Mutating an antibody Fv against Barrier-to-autointegration factor 1

The target is Barrier-to-autointegration factor 1: MSSTSKKHQSFCSEPMKGKPVTALPGIGPGCASQLQSQGYHKATDVFGHYLTVNENRNEFQDWLKDQSGANAKQQGDCYKAMRDWSDNNL

The starting Fv, numbered sequentially along each chain, is: VH: QITLKESGPTLVKPTQTLTLTCTVSGFSRDFKLVNWIRQPPGKALEWLGVIIIEELGFYNAAFMSRLTITKDNSKNQVVLTMNNMDPVDTATYYCARRSKGGSGGLLAYWGQGTLVTVSS VL: DIQMTQSPSSLSASVGDRVTITCKASQDIYNLVAWYQQKPGKAPKLLIYDASKRATGVPDRFSGSGYGTDFTFTISSLQPEDIATYFCQQTLIFNLTFGQGTKLEIK

Predicted starting complex, target first:
Amino acid sequence: MSSTSKKHQSFCSEPMKGKPVTALPGIGPGCASQLQSQGYHKATDVFGHYLTVNENRNEFQDWLKDQSGANAKQQGDCYKAMRDWSDNNL
Amino acid sequence: QITLKESGPTLVKPTQTLTLTCTVSGFSRDFKLVNWIRQPPGKALEWLGVIIIEELGFYNAAFMSRLTITKDNSKNQVVLTMNNMDPVDTATYYCARRSKGGSGGLLAYWGQGTLVTVSS
Amino acid sequence: DIQMTQSPSSLSASVGDRVTITCKASQDIYNLVAWYQQKPGKAPKLLIYDASKRATGVPDRFSGSGYGTDFTFTISSLQPEDIATYFCQQTLIFNLTFGQGTKLEIK
């Protein structure tokens, strides 16, 4: 990708605590609205699910599609953000 | 060389609170998916839970009402607290974690375990 | 939760025998199964992960296979030191779940 966007770099280099789902790479306003309607308001709520599926790419991306309507690119971008944040900060 | 070691009381009375500490050596990491697992004598392993970051953990639903897992990064310690112990909670308690790069559910490193007996 | 059903519950075999243990998941877990050896009084030891990959230092006689819901663990030529309980675990999702174990004895 322009495998490193400003949103991606910023998200992965900063603490996740307190950030809204709109701060997640790959999550635009439409997907964010859908996530919020399903009860996922904070970035940590999405990261929590990433960990619930033990960081499995297919399970996470399928879940994100179901909960947000994200397309394949958005799914991949968000997954990579979860993985890269975890690698940088954990 | 990564090592994990469980410590805490080996005997508790019914209704008391159990507190066990997992000390992780060989790295100064504040987040590594340290899990607590137990094994009643002669029975299957039971996963209790995992702490990820201070505000985020996952717990087995069967235990979550009386189970808390906390983390002290300054001491490289992960603490299990289980309230209202009962004789059926007698088990060997283990802490375990994954290796980097594997599935998050893979348990590559285990402590030696500590037997906790719950009796009057 | 994903149930892991393991069989047999116990097994007796001779040195040199081929031993097979099976594990069935209640739903598709791809290849995300691990196999552990636990000797009496000891912590479990990881032998196989991702259905078929041996952990570092694990002898060639230990192997695994499977995909989806049905998984097999094999000891190609049983050795005396292989007396232990063996069990599977799904590594896909929390709550992590384990098979009930197979106690292996030497005749």
């Amino acid at each position: 990708m322009s495998s490193t966007s400003k949103k991606h770099q910023s998200f992965c280099s900063e603490p996740m605590k307190g950030k809204p789902v709109t701060a997640l790479p790959g999550i635009g306003p439409g997907c964010a609205s859908q996530l919020q309607s399903q009860g996922y308001h904070k970035a940590t709520d999405v990261f929590g699910h990433y960990l619930t599926v033990n960081e499995n790419r297919n399970e996470f991306q399928d879940w994100l599609k179901d909960q947000s309507g994200a397309n394949a690119k958005q799914q991949g971008d968000c997954y990579k953000a979860m993985r890269d944040w975890s690698d940088n900060n954990l | 060389q990564i090592t994990l070691k469980e410590s805490g009381p080996t005997l508790v009375k019914p209704t008391q609170t159990l507190t066990l500490t997992c000390t992780v050596s060989g790295f100064s990491r504040d987040f590594k998916l340290v899990n607590w697992i137990r094994q009643p004598p002669g029975k299957a392993l039971e996963w209790l839970g995992v702490i990820i970051i201070e505000e985020l953990g996952f717990y087995n639903a069967a235990f979550m009402s009386r189970l808390t897992i906390t983390k002290d990064n300054s001491k490289n310690q992960v603490v299990l607290t289980m309230n209202n112990m009962d004789p059926v909670d007698t088990a060997t308690y283990y802490c375990a974690r994954r290796s980097k790069g594997g599935s998050g559910g893979l348990l590559a490193y285990w402590g030696q375990g500590t037997l906790v007996t719950v009796s009057s | 939760d994903i149930q892991m059903t393991q069989s047999p519950s116990s097994l007796s075999a001779s040195v040199g025998d081929r031993v097979t243990i099976t594990c069935k998941a209640s739903q598709d877990i791809y290849n995300l199964v691990a196999w552990y050896q636990q000797k009496p009084g000891k912590a479990p030891k990881l032998l196989i992960y991702d259905a078929s990959k041996r952990a570092t230092g694990v002898p060639d006689r230990f192997s695994g296979s499977g995909y989806g819901t049905d998984f097999t663990f094999t000891i190609s030529s049983l050795q005396p030191e292989d007396i232990a309980t063996y069990f599977c675990q799904q590594t896909l999702i929390f709550n992590l779940t384990f098979g009930q174990g197979t106690k292996l004895e030497i005749k």

Nothing here rests on measurement, as every structure and every outcome is a computed prediction.

The first step mutates light leucine 92 to glycine, and the modelled interaction gets weaker. Glycine removes a hydrophobic side chain from CDR-L3 and frees the backbone, but neither version of the Fv can be placed reliably on the target, so contacts cannot explain the loss. The starting design remains the incumbent, the best design so far and the one on which the next step is made.

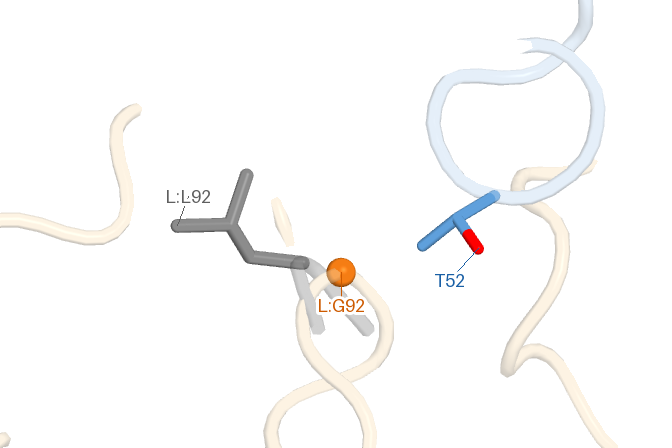
Light leucine 92 to glycine is shown near target Thr52, with the old binder laid onto the new pose, the old side chain in gray, the new residue in orange and the target in blue. In every panel, a dashed line is a polar contact in that particular model; the discussion ignores those that don't recur across predictions.

Changing heavy isoleucine 52 to tryptophan and light leucine 32 to tyrosine also weakens the modelled interaction. These mutations put larger, aromatic side chains into CDR-H2 and CDR-L1. The binding mode is still uncertain, and the effect of one cannot be separated from that of the other. Both are dropped.

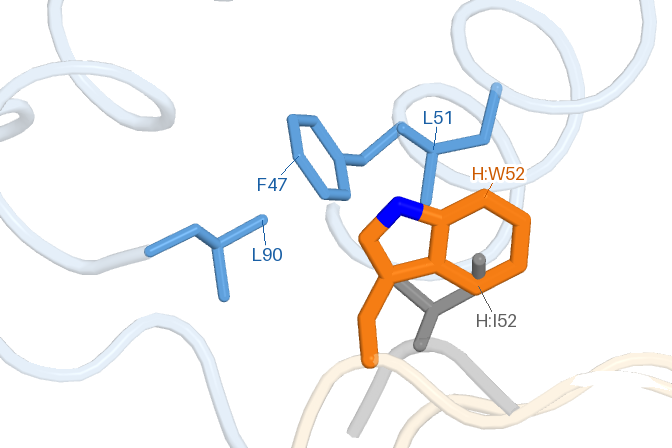
Heavy isoleucine 52 to tryptophan is shown with target Phe47, Leu51 and Leu90.

The next step takes heavy lysine 32 to tyrosine and light leucine 32 to glutamate, leaving the modelled interaction about as strong as before. Heavy Tyr32, in CDR-H1, finds no lasting partner, and light Glu32 only grazes target Asn56. Such limited engagement is consistent with the lack of a gain, and the incumbent stays.

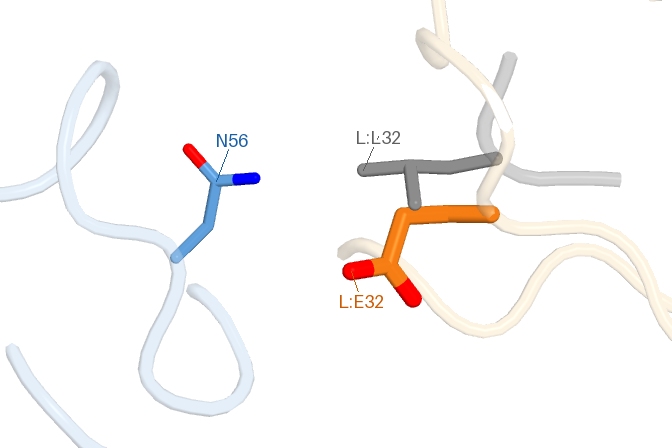
Light leucine 32 to glutamate is shown beside target Asn56.

When the mutation is heavy glycine 105 to arginine, the modelled interaction becomes far stronger. The Fv now adopts a well-defined position on the target. From CDR-H3, the arginine hydrogen-bonds to the backbone of target Leu51, lies against and hydrogen-bonds to target Asn54, and forms a salt bridge with target Glu55. Glycine has no side chain to offer, whereas arginine carries a broad, positively charged hydrogen-bond donor on a long stem. That combination probably suits this site, where a target helix gives way to a polar, acidic loop. The mutant becomes the incumbent.

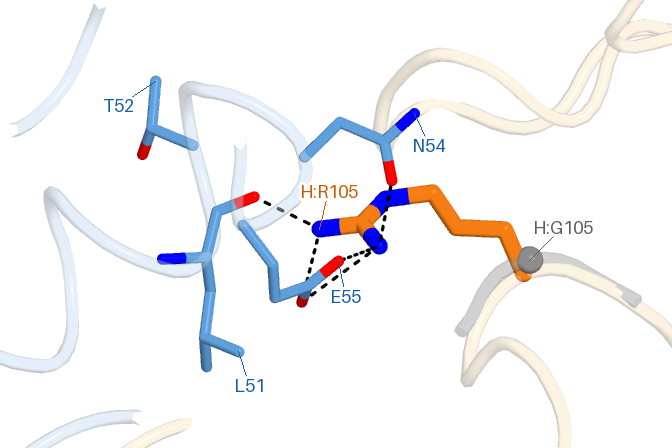
Heavy glycine 105 to arginine is shown with target Leu51, Thr52, Asn54 and Glu55, with the old binder laid onto the new pose.

Mutating heavy phenylalanine 58 to leucine together with heavy arginine 105 to tyrosine makes the modelled interaction much weaker. In the incumbent, heavy Phe58 of CDR-H2 rests on target Gly48 and Leu51, while the arginine holds the adjoining loop. The mutant has no dependable placement. Tyrosine cannot supply the positive charge, and leucine offers less surface than a phenyl ring, so either may contribute. Neither is kept.

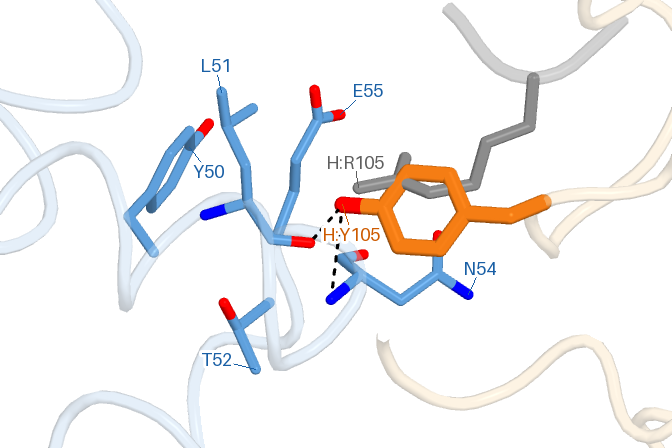
Heavy arginine 105 to tyrosine is shown with target Tyr50, Leu51, Thr52, Asn54 and Glu55.

With heavy arginine 105 to lysine and light leucine 92 to threonine, the modelled interaction weakens. Lysine preserves the hydrogen bonds to the target's Leu51 backbone and Asn54, but loses the packing against Asn54 and the salt bridge to target Glu55. Light Leu92 had rested on target Asn54 and made a backbone hydrogen bond with it, whereas threonine scarcely reaches it. A positive charge alone thus seems insufficient to reproduce arginine's contacts, although the light mutation may share in the loss. The incumbent stands.

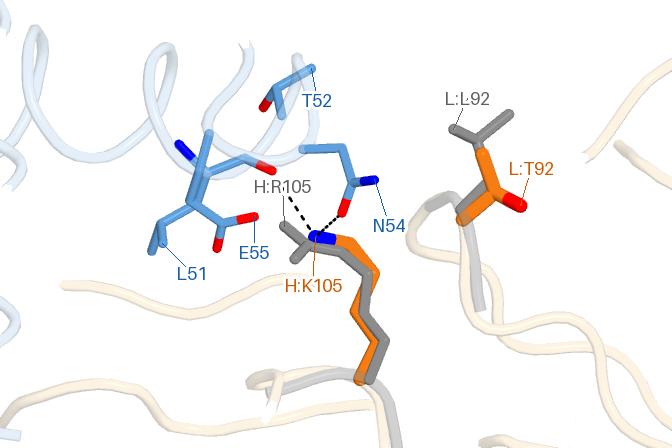
Heavy arginine 105 to lysine and light leucine 92 to threonine are shown with target Leu51, Thr52, Asn54 and Glu55.

Heavy arginine 105 to leucine, made alone, gives a far weaker modelled interaction. The leucine side chain can form neither hydrogen bonds nor a salt bridge, and the Fv no longer settles into a reliable binding mode. This step isolates the position and suggests that hydrophobic bulk cannot replace arginine's polar contacts. Arginine is retained.

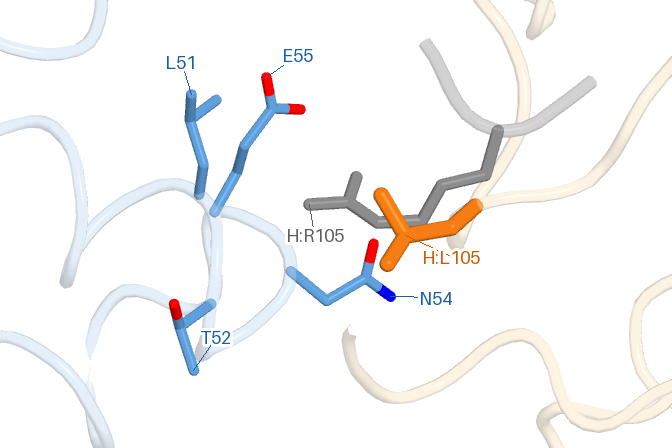
Heavy arginine 105 to leucine is shown with target Leu51, Thr52, Asn54 and Glu55.

Pairing heavy isoleucine 53 to valine with heavy arginine 105 to isoleucine sharply weakens the modelled interaction. Heavy Ile53, in CDR-H2, lies against target Trp85 in the incumbent, and valine shortens it by one carbon. The mutant's position on the target is unresolved. Given the leucine result, losing the arginine could be enough to account for this, so the cost of valine is unknown. The pair is discarded.

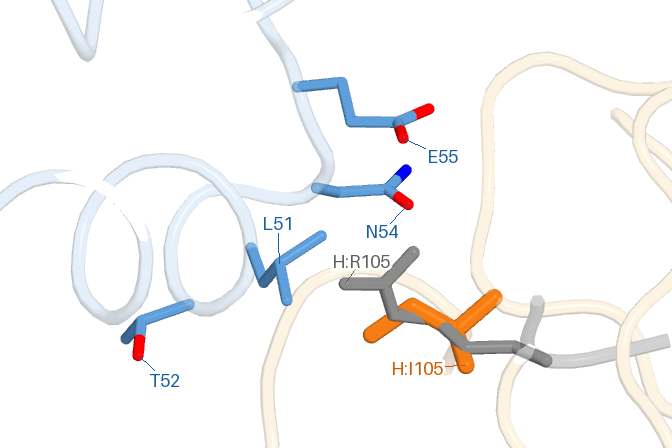
Heavy arginine 105 to isoleucine is shown with target Leu51, Thr52, Asn54 and Glu55.

A step within CDR-H2 changes heavy glutamate 55 to aspartate and heavy phenylalanine 58 to leucine, and the modelled interaction gets weaker. Heavy Glu55 lies along target Lys17 and Thr44, hydrogen-bonds to that threonine and forms a salt bridge with target Lys42. Aspartate, with the same charge but a shorter reach, keeps only the Lys17 contact. Heavy Leu58 still meets target Leu51 but leaves target Gly48, where the lack of a side chain makes room for a flat ring against the helix. Elsewhere, heavy Arg98 loses its hydrogen bond to the backbone of target Leu90, and light Leu92 its packing against target Asn54. Both replacements appear too small for their sites, though their shares of the loss are unknown, and neither is adopted.

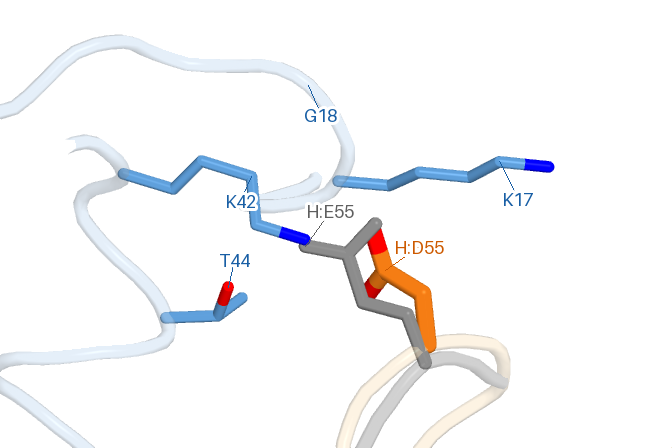
Heavy glutamate 55 to aspartate is shown with target Lys17, Gly18, Lys42 and Thr44.

After the single mutation of heavy leucine 56 to serine, the modelled interaction is much weaker. This CDR-H2 leucine covers target Phe47 and Gly48, a nonpolar stretch of helix. With a small polar residue in its place, the Fv cannot be positioned with confidence, even though heavy Arg105 is present. Hydrophobic cover here therefore appears to be another anchor, and the leucine stays.

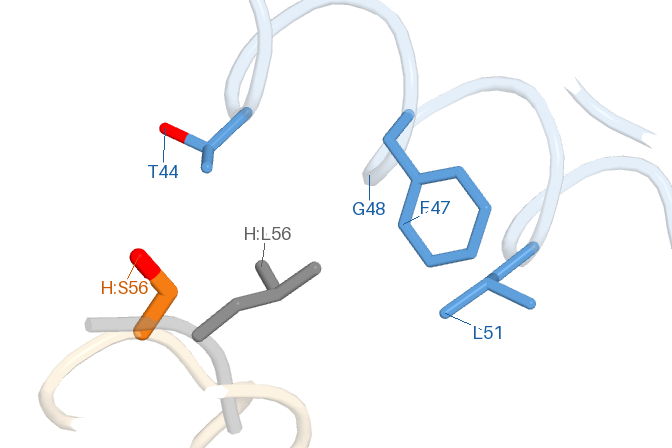
Heavy leucine 56 to serine is shown with target Thr44, Phe47, Gly48 and Leu51.

Heavy leucine 33 to phenylalanine, combined with light leucine 32 to tyrosine, leaves the modelled interaction essentially unchanged. Either side chain at heavy 33, in CDR-H1, rests on target Leu90, and either at light 32 merely brushes target Asn54. The rings find no new partners, while the hydrogen bond from heavy Arg98 to the target's Leu90 backbone and the packing of light Leu92 on target Asn54 disappear. The pair seems tolerated but is not carried forward.

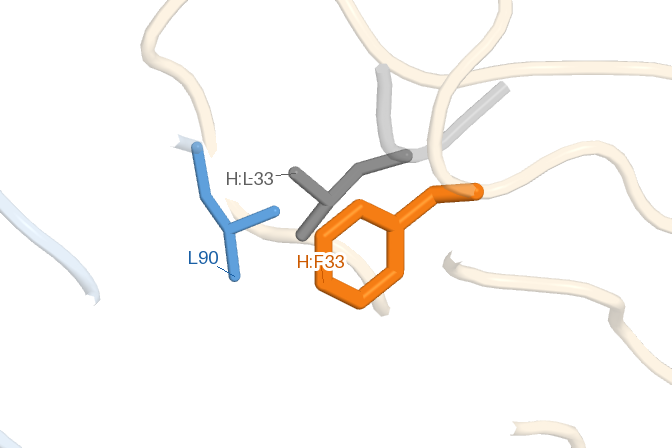
Heavy leucine 33 to phenylalanine is shown beside target Leu90.

Taking heavy leucine 33 to aspartate and heavy arginine 105 to serine greatly weakens the modelled interaction. No trustworthy binding mode remains. Aspartate puts a charge where leucine met the nonpolar side chain of target Leu90, and serine lacks the length and charge to pair with target Glu55. Either mismatch could matter, and the incumbent is unchanged.

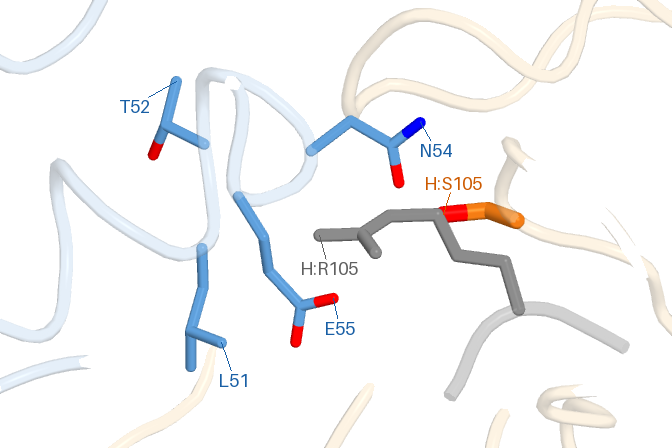
Heavy arginine 105 to serine is shown with target Leu51, Thr52, Asn54 and Glu55.

In CDR-H3, heavy lysine 100 to arginine and heavy glycine 104 to histidine together make the modelled interaction stronger. Neither original residue had a persistent contact with the target. Heavy Arg100 now hydrogen-bonds to the backbone of target Asp87, while heavy His104 fits against target Leu51 and Glu55 and hydrogen-bonds to target Ser86. Histidine offers both a flat face and polar nitrogens, which plausibly suits this mixed surface. The gain cannot be assigned to either mutation alone, and both enter the incumbent.

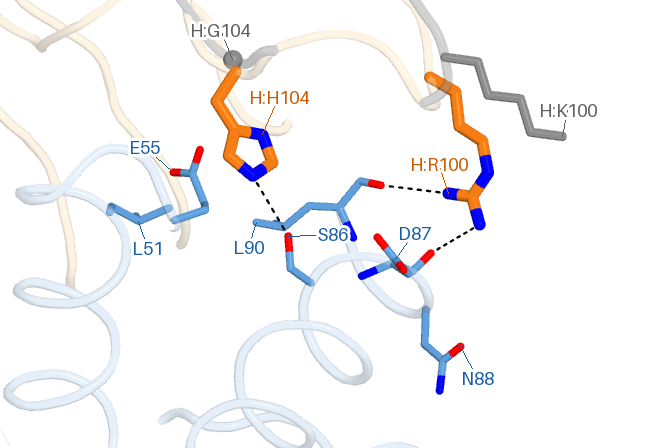
Heavy glycine 104 to histidine and heavy lysine 100 to arginine are shown with target Leu51, Glu55, Ser86, Asp87, Asn88 and Leu90.

The next step mutates heavy isoleucine 53 to leucine and light phenylalanine 94 to alanine, and the modelled interaction becomes far weaker. Heavy Leu53 still meets target Trp85, while in CDR-L3 a glancing contact of light Phe94 with target Leu51 gives way to one of alanine with target Thr52. More is lost elsewhere: heavy Ile52 leaves target Leu90, heavy Glu54 leaves target Lys17, and heavy His104 loses its hydrogen bond to target Ser86. The altered branching, the missing ring or both may disturb how the loops sit. The incumbent keeps its isoleucine and phenylalanine.

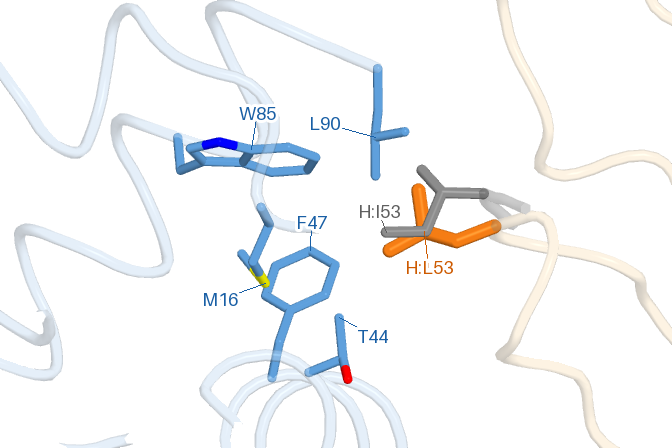
Heavy isoleucine 53 to leucine is shown with target Met16, Thr44, Phe47, Trp85 and Leu90.

Heavy arginine 105 to leucine, now accompanied by light tyrosine 30 to serine, weakens the modelled interaction. The incumbent's arginine engages the target's Leu51 backbone, Asn54 and Glu55, whereas leucine only skims Asn54. The salt bridge from heavy Glu55 to target Lys42 also goes, as does the packing of light Leu92 on target Asn54. Light 30, in CDR-L1, has no stable contact in either form. The loss is smaller than when leucine was tried alone, perhaps because heavy Arg100 and His104 now help hold the loop. Neither mutation is kept.

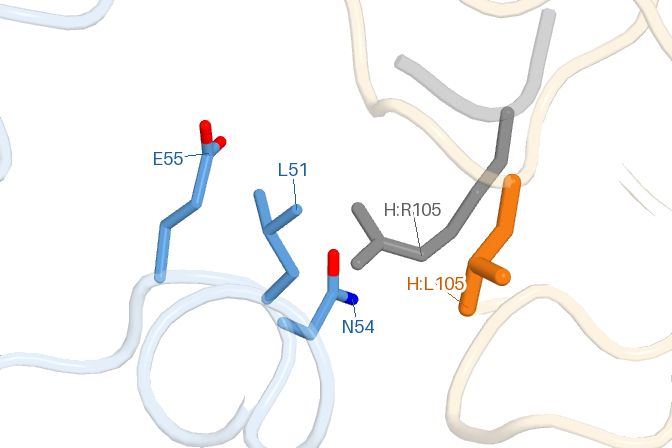
Heavy arginine 105 to leucine is shown with target Leu51, Asn54 and Glu55.

With heavy lysine 32 to asparagine and heavy serine 103 to asparagine, the modelled interaction grows stronger. Heavy Asn32 hydrogen-bonds to the backbone of target Asn89 and rests on target Leu90, just as lysine did. Heavy 103, in CDR-H3, has no consistent partner before or after. The contacts do not explain the gain, and both mutations join the incumbent.

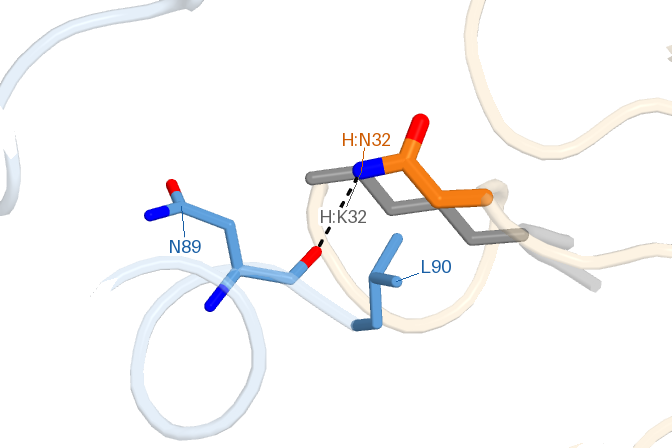
Heavy lysine 32 to asparagine is shown with target Asn89 and Leu90.

This incumbent is the best design overall, with a confidently predicted interface and a modelled interaction far stronger than that of the starting Fv. Its new residues are heavy Asn32, Arg100, Asn103, His104 and Arg105, and its sequence is: VH: QITLKESGPTLVKPTQTLTLTCTVSGFSRDFNLVNWIRQPPGKALEWLGVIIIEELGFYNAAFMSRLTITKDNSKNQVVLTMNNMDPVDTATYYCARRSRGGNHRLLAYWGQGTLVTVSS VL: DIQMTQSPSSLSASVGDRVTITCKASQDIYNLVAWYQQKPGKAPKLLIYDASKRATGVPDRFSGSGYGTDFTFTISSLQPEDIATYFCQQTLIFNLTFGQGTKLEIK

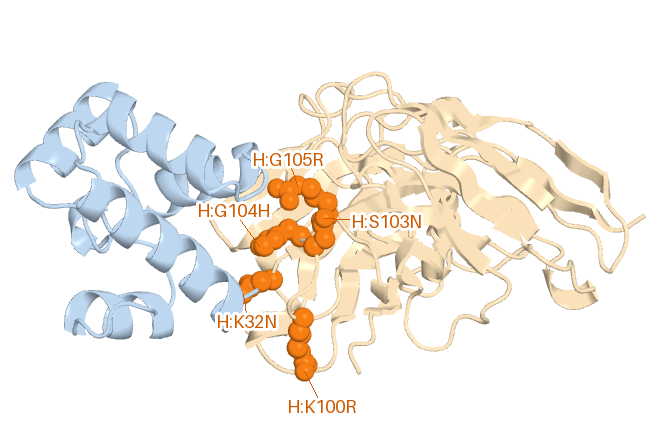
The whole final complex is shown with the target in pale blue, the binder in pale orange and the side chains that differ from the start as orange spheres.

For this target, the predictions favor nonpolar cover on the helices, bordered by polar side chains long enough to reach the loops. The clearest preferences, each isolated by a single mutation, are arginine at heavy 105, facing the target's Leu51 backbone, Asn54 and Glu55, and a hydrophobic residue such as leucine at heavy 56, over target Phe47 and Gly48. Paired mutations give less direct support to glutamate at heavy 55 for target Lys42 and Thr44, phenylalanine at heavy 58 and light 94 around target Leu51, isoleucine at heavy 53 against target Trp85, and leucine at light 92 beside target Asn54.

Toward the target's C-terminus, the model places heavy Leu33 and Ile52 against target Leu90, with heavy Arg29, Asn32 and Arg98 hydrogen-bonding to the target backbone. The predictions favor heavy Arg100 with His104, and heavy Asn32 with Asn103, each tested only as a pair. They show no benefit from adding rings at heavy 33 and light 32 together. They argue against replacing heavy Arg105, putting a small polar residue at heavy 56, or assuming that a shorter or differently branched side chain of similar chemistry will preserve the interface.